The target was chitooligosaccharide deacetylase, with the sequence: MNAPRYPRDLIGHGENPPQAQWPGSARVAVQFVLNYEEGGENSVLHGDAGSEQFLSEMFNPPSYPARHLSMEGIYEYGSRVGVWRLLKEFEQRALPLTVFGVGMALERHPDVTQAFVELDHEIASHGWRWIHYQAMEEDTERAHLAQAMASLKRLTLGRDPHGLGWYTGRDSPNTRRLVADFGGFEYDSDYYGDDLPFWLQVRKTNGDLAPHLVVPYTLDCNDMRFALPQGFSHGEPFFEYLRDSFDVLYAEGADSPKMMSIGMHCRLLGRPGRMRALQKFLDHIEAHDRVWVCRRLDIARHWKTVHPFDAKTAFVWE

The starting minibinder had the sequence: MKKTKRQRLTEALRKLEKSNPSKEEAERYYREILKVAERLKKDPFNRIFARALIRRVKRMLRRLR

Backbone model:
């Protein structure tokens, strides 16, 4: 019996990454991601043992075995106000979004779900619930995946560009295999380790290898850092970090075009003081002529065309 | 330094909306913007922007009715 192969790919594309060949010879492809999570978080109302603790203005909030009304209110700011402020900003600039939509949250706000569809934003699945999956029983995780996809199919009538991408965020060791088992996804984004898409061969539960495209996401160019202890104290550092990230990638893109993702949450960046920082960044990128602002599905389909899957080179992920 | 087609369309739309035009003037300008945006949609680099702009302009035309 042979020892298992080392399961990490520390090499990726290596020193000489492939030419992305973005449309219009763009130096950088930029994707704005809106995480729609409000209504899917931990709550005793959802049968959970305790209240939500993550991604709010509260310092180290406890998990109560009861409702935490102030936490609920912070989340409701996102669903009641912040989402509309963000949607208006992107519509005014004619810019696309990719929505990472939590199934339970989308079901609880049909008006905003319809707005995402009518504005032609991509909705990728963000799972059924917004919770930690690391220790979840495999059969429970499989059921959540199926429920999320059935729900999204109903809400969007199964139309392109919806339900073709996957993101968990707080995934488990089983998540990617379960995503591959389900099938039909054009990409997943449960990876933060590259500036370009890459192919995997994912070992399914039945033993078959399936082509699997990863479109990396971000935790550093992400407004979640407003809610972290050592994160951004106010809007200006967020703008500066995004600007500096963009400027490095744009300069590199003269010879080696790459992609940049920006993570947003309605309850965080939707606050007026933080929104100003986003507006400054949008003004900054609009001053550049070789920027391709697109949806994550656009990246996935472009990559499949110019760098198609090759079983001889794609890393075996198992 | 010459503005891109996208920058020109965005500026035209902002100027139209700030000028508080008559209904008839607004319809004429929105239809002109729509014509240019439909041509721009043929370019993969601008397709997503153009589609978003077309959707917005068509909505504004409906509101004028």
């Amino acid at each position: 019996m042979n020892a298992p192969r080392y399961p990490r790919d520390l090499i990726g594309h290596g020193e000489n990454p492939p030419q992305a060949q973005w449309p219009g010879s763009a130096r950088v492809a930029v994707q704005f991601v809106l995480n729609y999570e409000e209504g899917g978080e931990n709550s005793v109302l959802h049968g959970d043992a305790g209240s939500e603790q993550f991604l709010s203005e509260m310092f180290n909030p406890p998990s109560y075995p009861a409702r935490h009304l102030s936490m609920e209110g912070i989340y409701e700011y996102g669903s009641r106000v912040g989402v509309w402020r963000l949607l208006k900003e992107f519509e005014q600039r004619a810019l696309p979004l990719t929505v990472f939509g939590v199934g339970m949250a989308l079901e609880r706000h049909p008006d905003v779900t319809q707005a995402f569809v009518e504005l032609d934003h991509e909705i990728a699945s963000h799972g059924w619930r917004w919770i930690h999956y690391q220790a979840m029983e495999e059969d429970t995780e499989r059921a959540h995946l199926a429920q999320a996809m059935a729900s999204l199919k109903r809400l969007t009538l199964g139309r392109d560009p919806h339900g073709l991408g996957w993101y968990t965020g707080r995934d488990s060791p089983n998540t990617r295999r379960l995503v591959a088992d389900f099938g039909g996804f054009e990409y997943d984004s449960d990876y933060y380790g590259d500036d370009l898409p890459f192919w995997l061969q994912v070992r399914k539960t039945n033993g078959d290898l399936a082509p699997h495209l990863v479109v990396p996401y971000t935790l550093d160019c992400n407004d979640m850092r407003f809610a972290l202890p050592q994160g951004f104290s106010h809007g200006e550092p967020f703008f500066e970090y995004l600007r500096d990230s963009f400027d490095v990638l744009y300069a590199e893109g003269a010879d080696s075009p790459k992609m940049m993702s920006i993570g947003m949450h309605c309850r965080l960046l939707g606050r007026p003081g933080r929104m100003r920082a986003l507006q400054k960044f949008l003004d900054h990128i609009e001053a550049h002529d070789r920027v391709w602002v697109c949806r994550r599905l656009d990246i996935a389909r472009h990559w499949k065309t110019v760098h198609p899957f090759d079983a001889k080179t794609a890393f075996v992920w198992e | 330094m010459k503005k891109t087609k996208r920058q020109r369309l965005t500026e035209a739309l902002r100027k139209l909306e700030k000028s508080n035009p008559s209904k008839e003037e607004a319809e004429r300008y929105y239809r002109e913007i729509l014509k240019v945006a439909e041509r721009l949609k043929k370019d993969p680099f601008n397709r997503i922007f153009a589609r978003a702009l077309i959707r917005r302009v068509k909505r504004m035309l409906r509101r004028l009715r």

Nothing here was measured; all structures and outcomes are computed predictions.

The first design combined R51K and R59I in helix 3 of the binder. R51 had formed a salt bridge with target D120 while lying near the like-charged target R295, and R59 had paired with target E91. The variant was predicted to bind far more loosely, and the starting sequence remained the incumbent. No reliable bound arrangement emerged. Isoleucine cannot pair with a carboxylate, making the loss of the E91 bridge a plausible cause, although the substitutions were not separated.

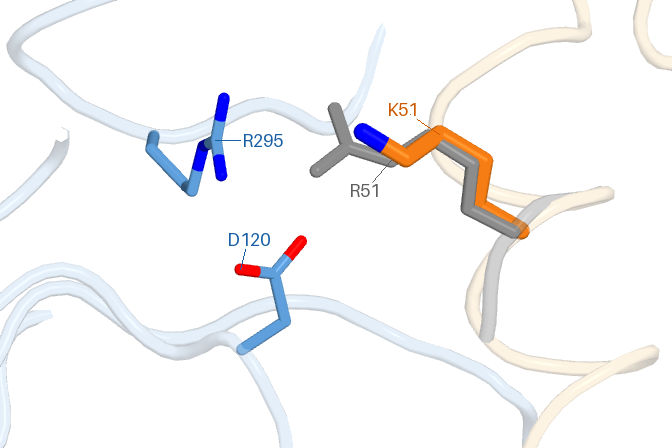
R51K beside target D120 and R295, with the old side chain in gray, the new one in orange and target residues in blue. In every panel, a dashed line is a polar contact in that particular model; a bond that most other predictions lack is treated as absent in the text.

F49Y added a hydroxyl to a helix 3 ring that rested against target A94. It was predicted to leave binding essentially unchanged and was not kept. Tyrosine made the same contact, suggesting that this site accommodated either aromatic ring and gained little from the polar group.

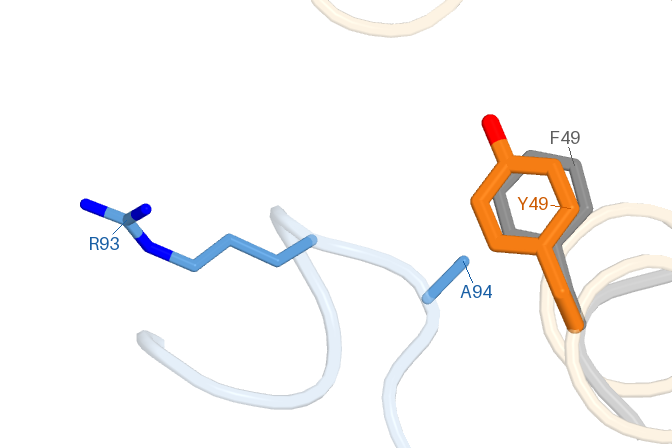
F49Y with target R93 and A94.

In helix 1, R6Q replaced an arginine that only grazed target H288. This amounted to a predicted upgrade in binding, and the design became the incumbent. Q6 made no persistent contact with the target, so the contacts did not explain the gain.

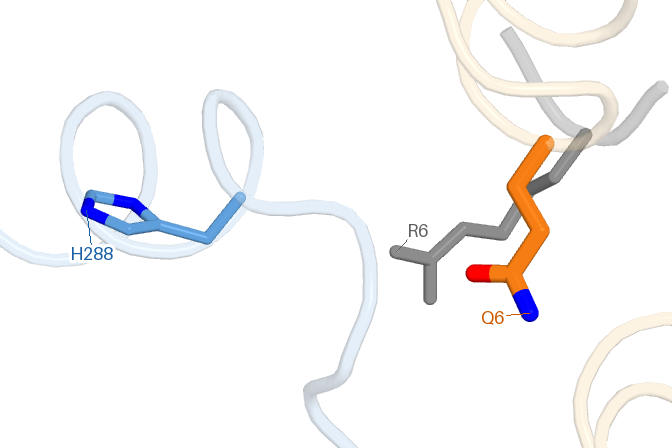
R6Q near target H288.

The next design paired L34I, at a helix 2 position without stable target contact, with F45G in helix 3, where the phenylalanine had covered target P23, G24, A26, V291 and W292. Modelled binding was much weaker than the incumbent's, and the pair was discarded. The binder could not be placed with confidence. Glycine offers no side chain to this largely nonpolar patch and also destabilizes helices, so F45G was the likelier cause, though L34I could not be excluded.

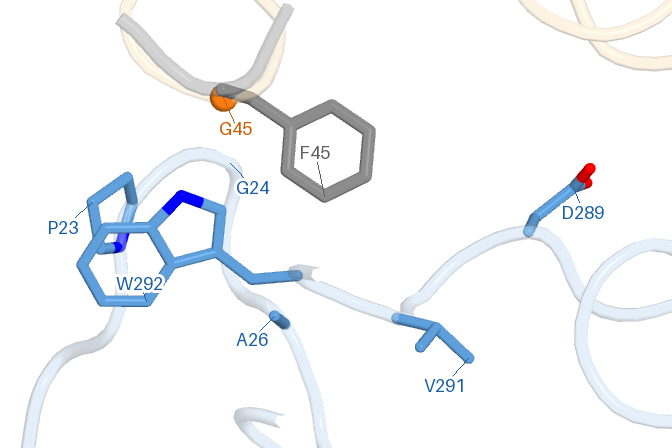
F45G with target P23, G24, A26, D289, V291 and W292.

F49L exchanged the helix 3 ring lying against target A94 for a branched aliphatic side chain. Against the incumbent, it was predicted to give a far poorer binder and was rejected. No dependable complex was obtained. Since tyrosine had been tolerated, the position appeared to need the size or flat face of an aromatic ring, with hydrophobicity alone being insufficient.

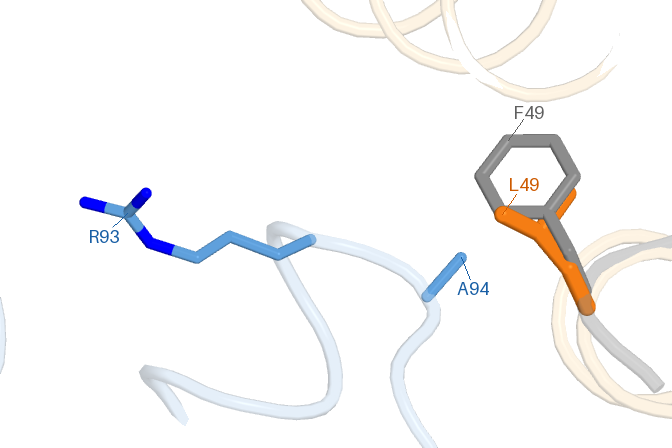
F49L with target R93 and A94.

F49L was then combined with L53Q, one helical turn along, where the leucine had lightly brushed the same target residue, A94. The pair represented a large predicted downgrade and was dropped. The bound arrangement was again uncertain. F49L had been enough to produce such a loss, so all that could be said of L53Q was that it provided no rescue.

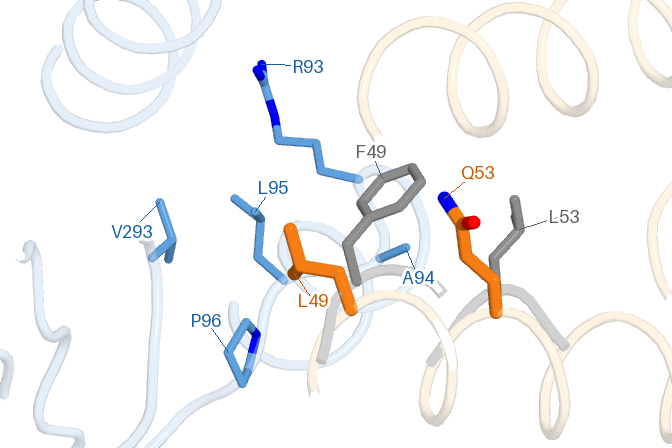
F49L and L53Q with target R93, A94, L95, P96 and V293.

A52R placed a long, charged side chain in helix 3, where alanine had sat against target A94. The design was computed to bind more loosely than the incumbent and was not adopted. R52 nevertheless formed a salt bridge with target E91, lay against target A94, L95 and P96, and hydrogen-bonded to target H121 and the backbone of L95, L119 and D120. Binder R55 meanwhile lost its packing against target L119. These contacts did not readily explain the decline, although fitting so large a residue into this version of the interface may have carried a cost.

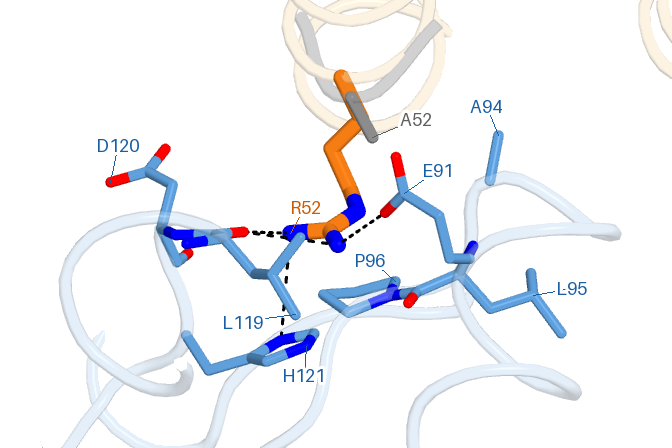
A52R among target E91, A94, L95, P96, L119, D120 and H121.

K23P altered a helix 2 lysine that had no lasting contact with the target. Predicted binding stayed about the same, and the incumbent stood. The proline likewise did not engage the target. It was perhaps tolerated because it lay near the start of the helix, where its lack of a backbone amide hydrogen matters least.

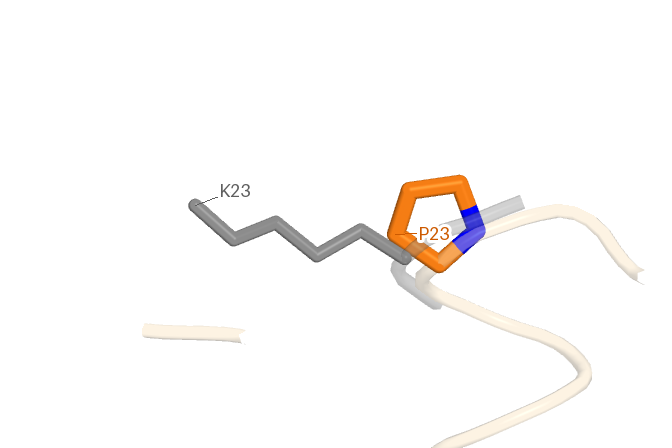
K23P, with no target residue close enough to be drawn.

Another design joined F45Y and R59I in helix 3, changing both the ring that covered the patch around target W292 and the arginine that paired with target E91. The result was a severe downgrade in modelled binding, and neither substitution was kept. No trustworthy placement of the binder was found. Burial of a hydroxyl or loss of the salt bridge could have been responsible. R59I had now appeared in two large losses, which cast suspicion on it without isolating its effect.

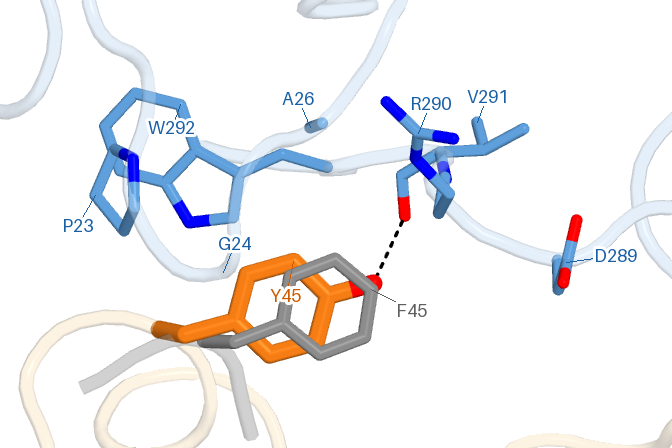
F45Y with target P23, G24, A26, D289, R290, V291 and W292.

Q7K and P44W were introduced together. Q7, in helix 1, had hydrogen-bonded to the backbone of target E286, while P44, in helix 3, had made glancing contact with target P23 and W292. The variant was predicted to bind far less tightly and was set aside. Without a credible complex, the cause remained open: tryptophan may have been too bulky for its site, or lysine a poor replacement for the glutamine amide.

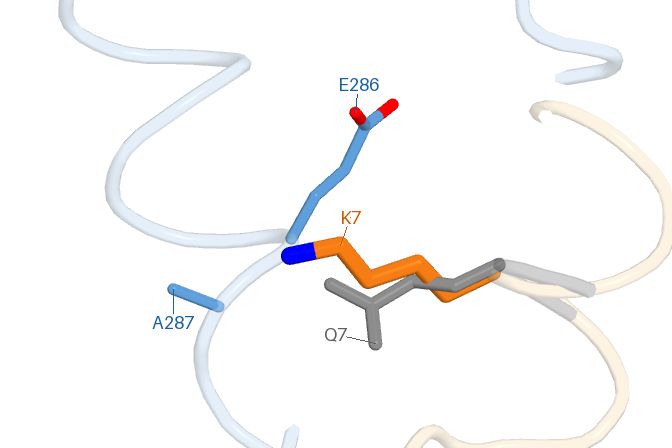
Q7K beside target E286 and A287.

V57L slightly enlarged a helix 3 residue that did not consistently reach the target. Relative to the incumbent, expected affinity was little changed, and the substitution was not retained. L57 also stayed out of the interface, consistent with a conservative exchange away from the binding face. Binder Q7 gained packing against target E286, without evident benefit.

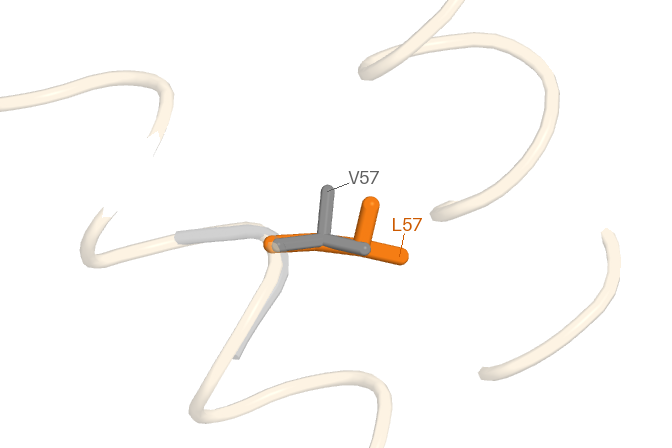
V57L, with no target residue near enough to appear.

R55N shortened a helix 3 arginine that had hydrogen-bonded to the backbone of target E118, leaned on target L119 and D120, and formed a salt bridge with the latter. It proved roughly neutral for predicted binding and was not carried forward. N55 only skimmed those residues, while binder R56 gained packing against target E91. That gain may have compensated, or the R55 contacts may have been worth little, as is common for charge pairs exposed to water.

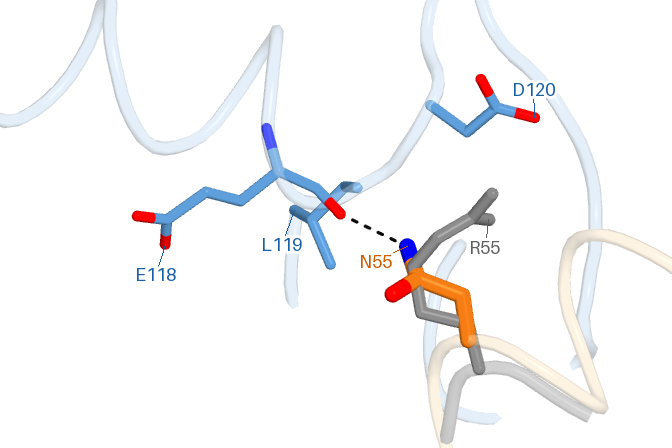
R55N with target E118, L119 and D120.

T10R in helix 1 was next combined with R51K in helix 3. T10 had scarcely reached target Q92, whereas R51 had bridged to target D120 close to target R295. This design was predicted to bind more tightly and became the incumbent, with both substitutions joining R6Q. R10 lay against target E286, formed a salt bridge with it and hydrogen-bonded to the backbone of target R93; K51 kept only marginal contact with D120. The reach and charge of R10 plausibly anchored helix 1, although relief of repulsion near R295 could also have contributed.

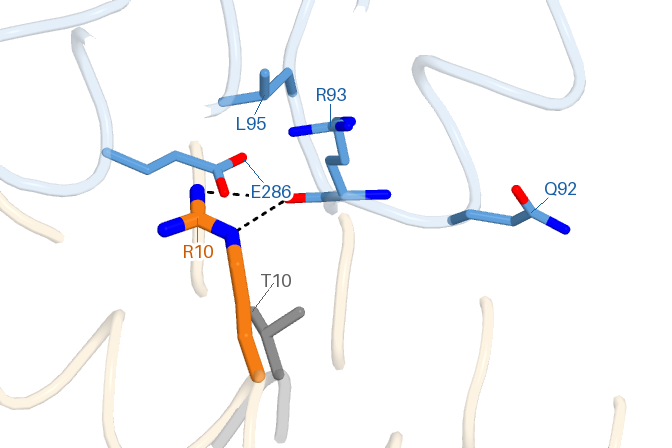
T10R with target Q92, R93, L95 and E286.

Q7F and R56N each replaced a hydrogen-bonding partner of the target backbone. Q7 in helix 1 had bonded to target E286, and R56 in helix 3 had bonded to and rested against target Q92. The pair was predicted to leave the binder about as good as the incumbent and was not kept. F7 made only slight contact with E286, N56 bonded to the backbone of target E91, and binder R10 gained packing against target R93. Neither original side chain seemed indispensable, possibly because the new contacts offset those lost.

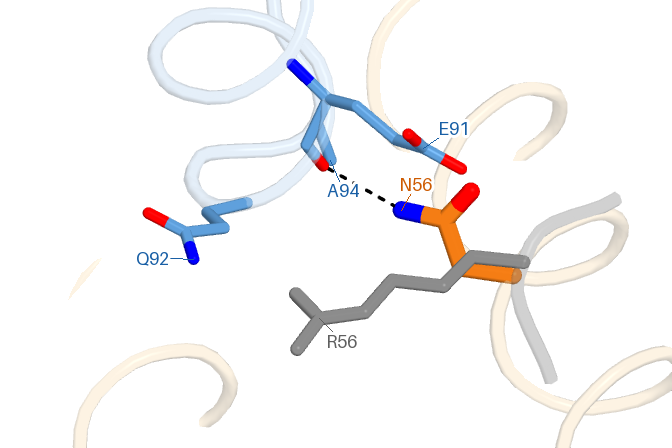
R56N with target E91, Q92 and A94.

P21L, in a binder loop without regular target contact, was paired with F45L, at the helix 3 position covering target P23, G24, A26, V291 and W292. The combination was approximately neutral for computed binding, leaving the incumbent in place. L21 remained out of contact, and L45 retained packing only against W292. Elsewhere, binder R10 settled against target R93 and binder R56 gained a hydrogen bond to the backbone of target E91. A smaller hydrophobic residue apparently sufficed at position 45, in contrast to position 49.

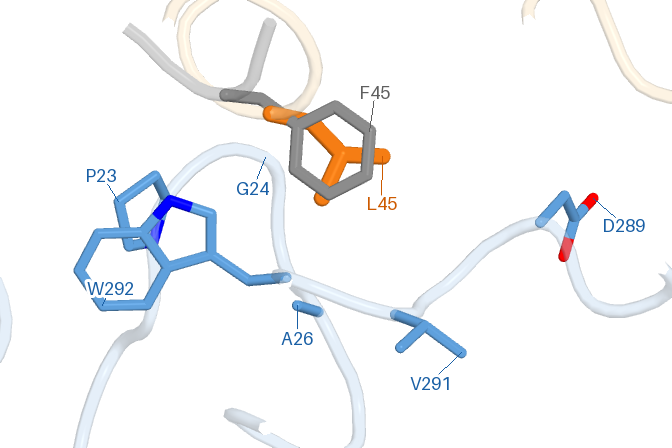
F45L with target P23, G24, A26, D289, V291 and W292.

P44S and F49D made helix 3 more polar, replacing the proline at the fringe of target P23 and W292 and the ring against target A94. Binding was predicted to be far looser, and the design was rejected. No well-defined complex resulted. Aspartate would put a charge against a nonpolar surface while removing the ring that position 49 seemed to need, although P44S may have shared in the loss.

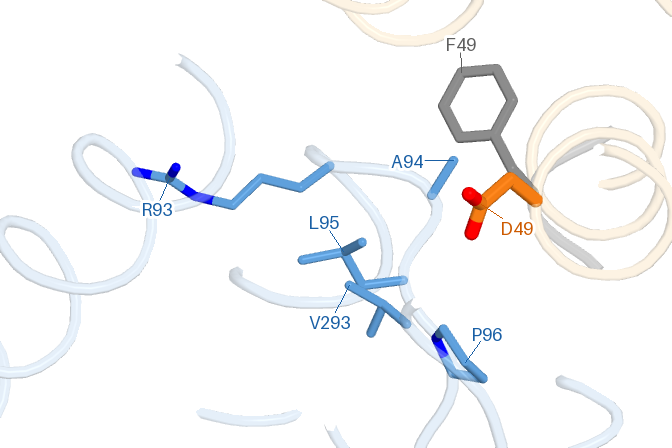
F49D laid onto the earlier design's pose, with target R93, A94, L95, P96 and V293.

F45V was combined with A52R, both in helix 3. F45 had spanned target P23, G24, A26, V291 and W292, and A52 had touched target A94. Against the incumbent, the pair was predicted to give a better binder, and both substitutions were adopted. V45 nestled against target G24, A26, R290, V291 and W292. R52 bridged to target E91, lay along target A94, L95 and P96, and hydrogen-bonded to the target backbone at L95, L119 and D120.

Contacts also shifted elsewhere. Binder T4 gained a hydrogen bond to the backbone of target E286 and packing against target A287 and H288. Binder Q7 lost its bond to E286, and binder I48 and R55 lost their packing against target D298 and L119, respectively. Because A52R alone had been unfavorable, the smaller valine may have let the binder settle in a way that accommodated the arginine. However, F45V was never tested alone, and T10R and R51K had been acquired in the interval.

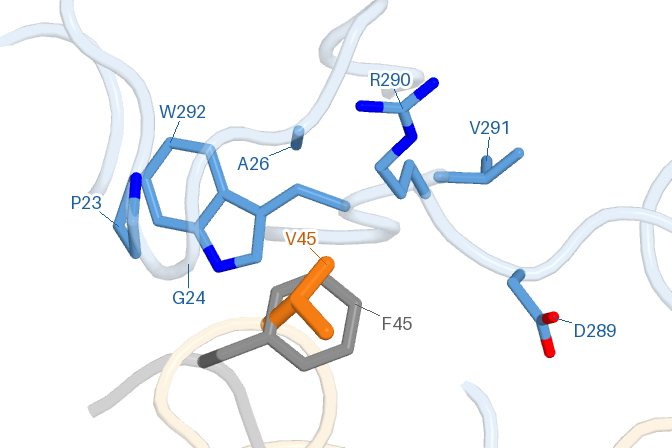
F45V with target P23, G24, A26, D289, R290, V291 and W292.

This design, carrying R6Q, T10R, F45V, R51K and A52R, was the best overall. It had a confidently modelled interface and was predicted to bind far better than the starting minibinder.

Its sequence was: MKKTKQQRLREALRKLEKSNPSKEEAERYYREILKVAERLKKDPVNRIFAKRLIRRVKRMLRRLR

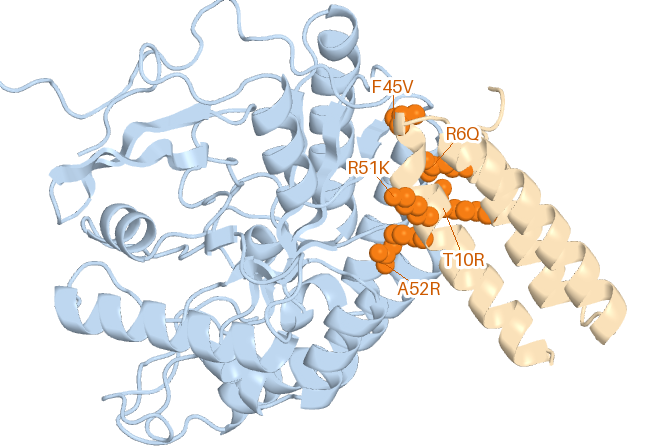
The whole final complex, with the target in pale blue, the binder in pale orange and the side chains that differ from the start as orange spheres.

Taken together, the predictions favored a binder that presented a nonpolar face of helix 3 to the target, supported by arginines that reached acidic side chains and backbone carbonyls. Binder position 49 called for an aromatic ring, phenylalanine or tyrosine, against target A94. Position 45 suited a hydrophobic side chain near target W292, with phenylalanine, leucine and valine each serving in some context. Binder I48, which was never varied, covered target P96, W292 and C294, and binder P44 and L53 completed this face.

Among polar contacts, the favored designs had arginine at binder position 10, facing target E286, and kept R59 opposite target E91. Arginine at position 52 was favored only in the design that also carried V45, R10 and K51. Glutamine was preferred to arginine at position 6, while positions 55 and 56 tolerated asparagine. The predictions argued most directly against removing the ring at position 49. They also disfavored designs containing F45G, F45Y, R59I or the Q7K and P44W pair, although none of those substitutions was examined alone.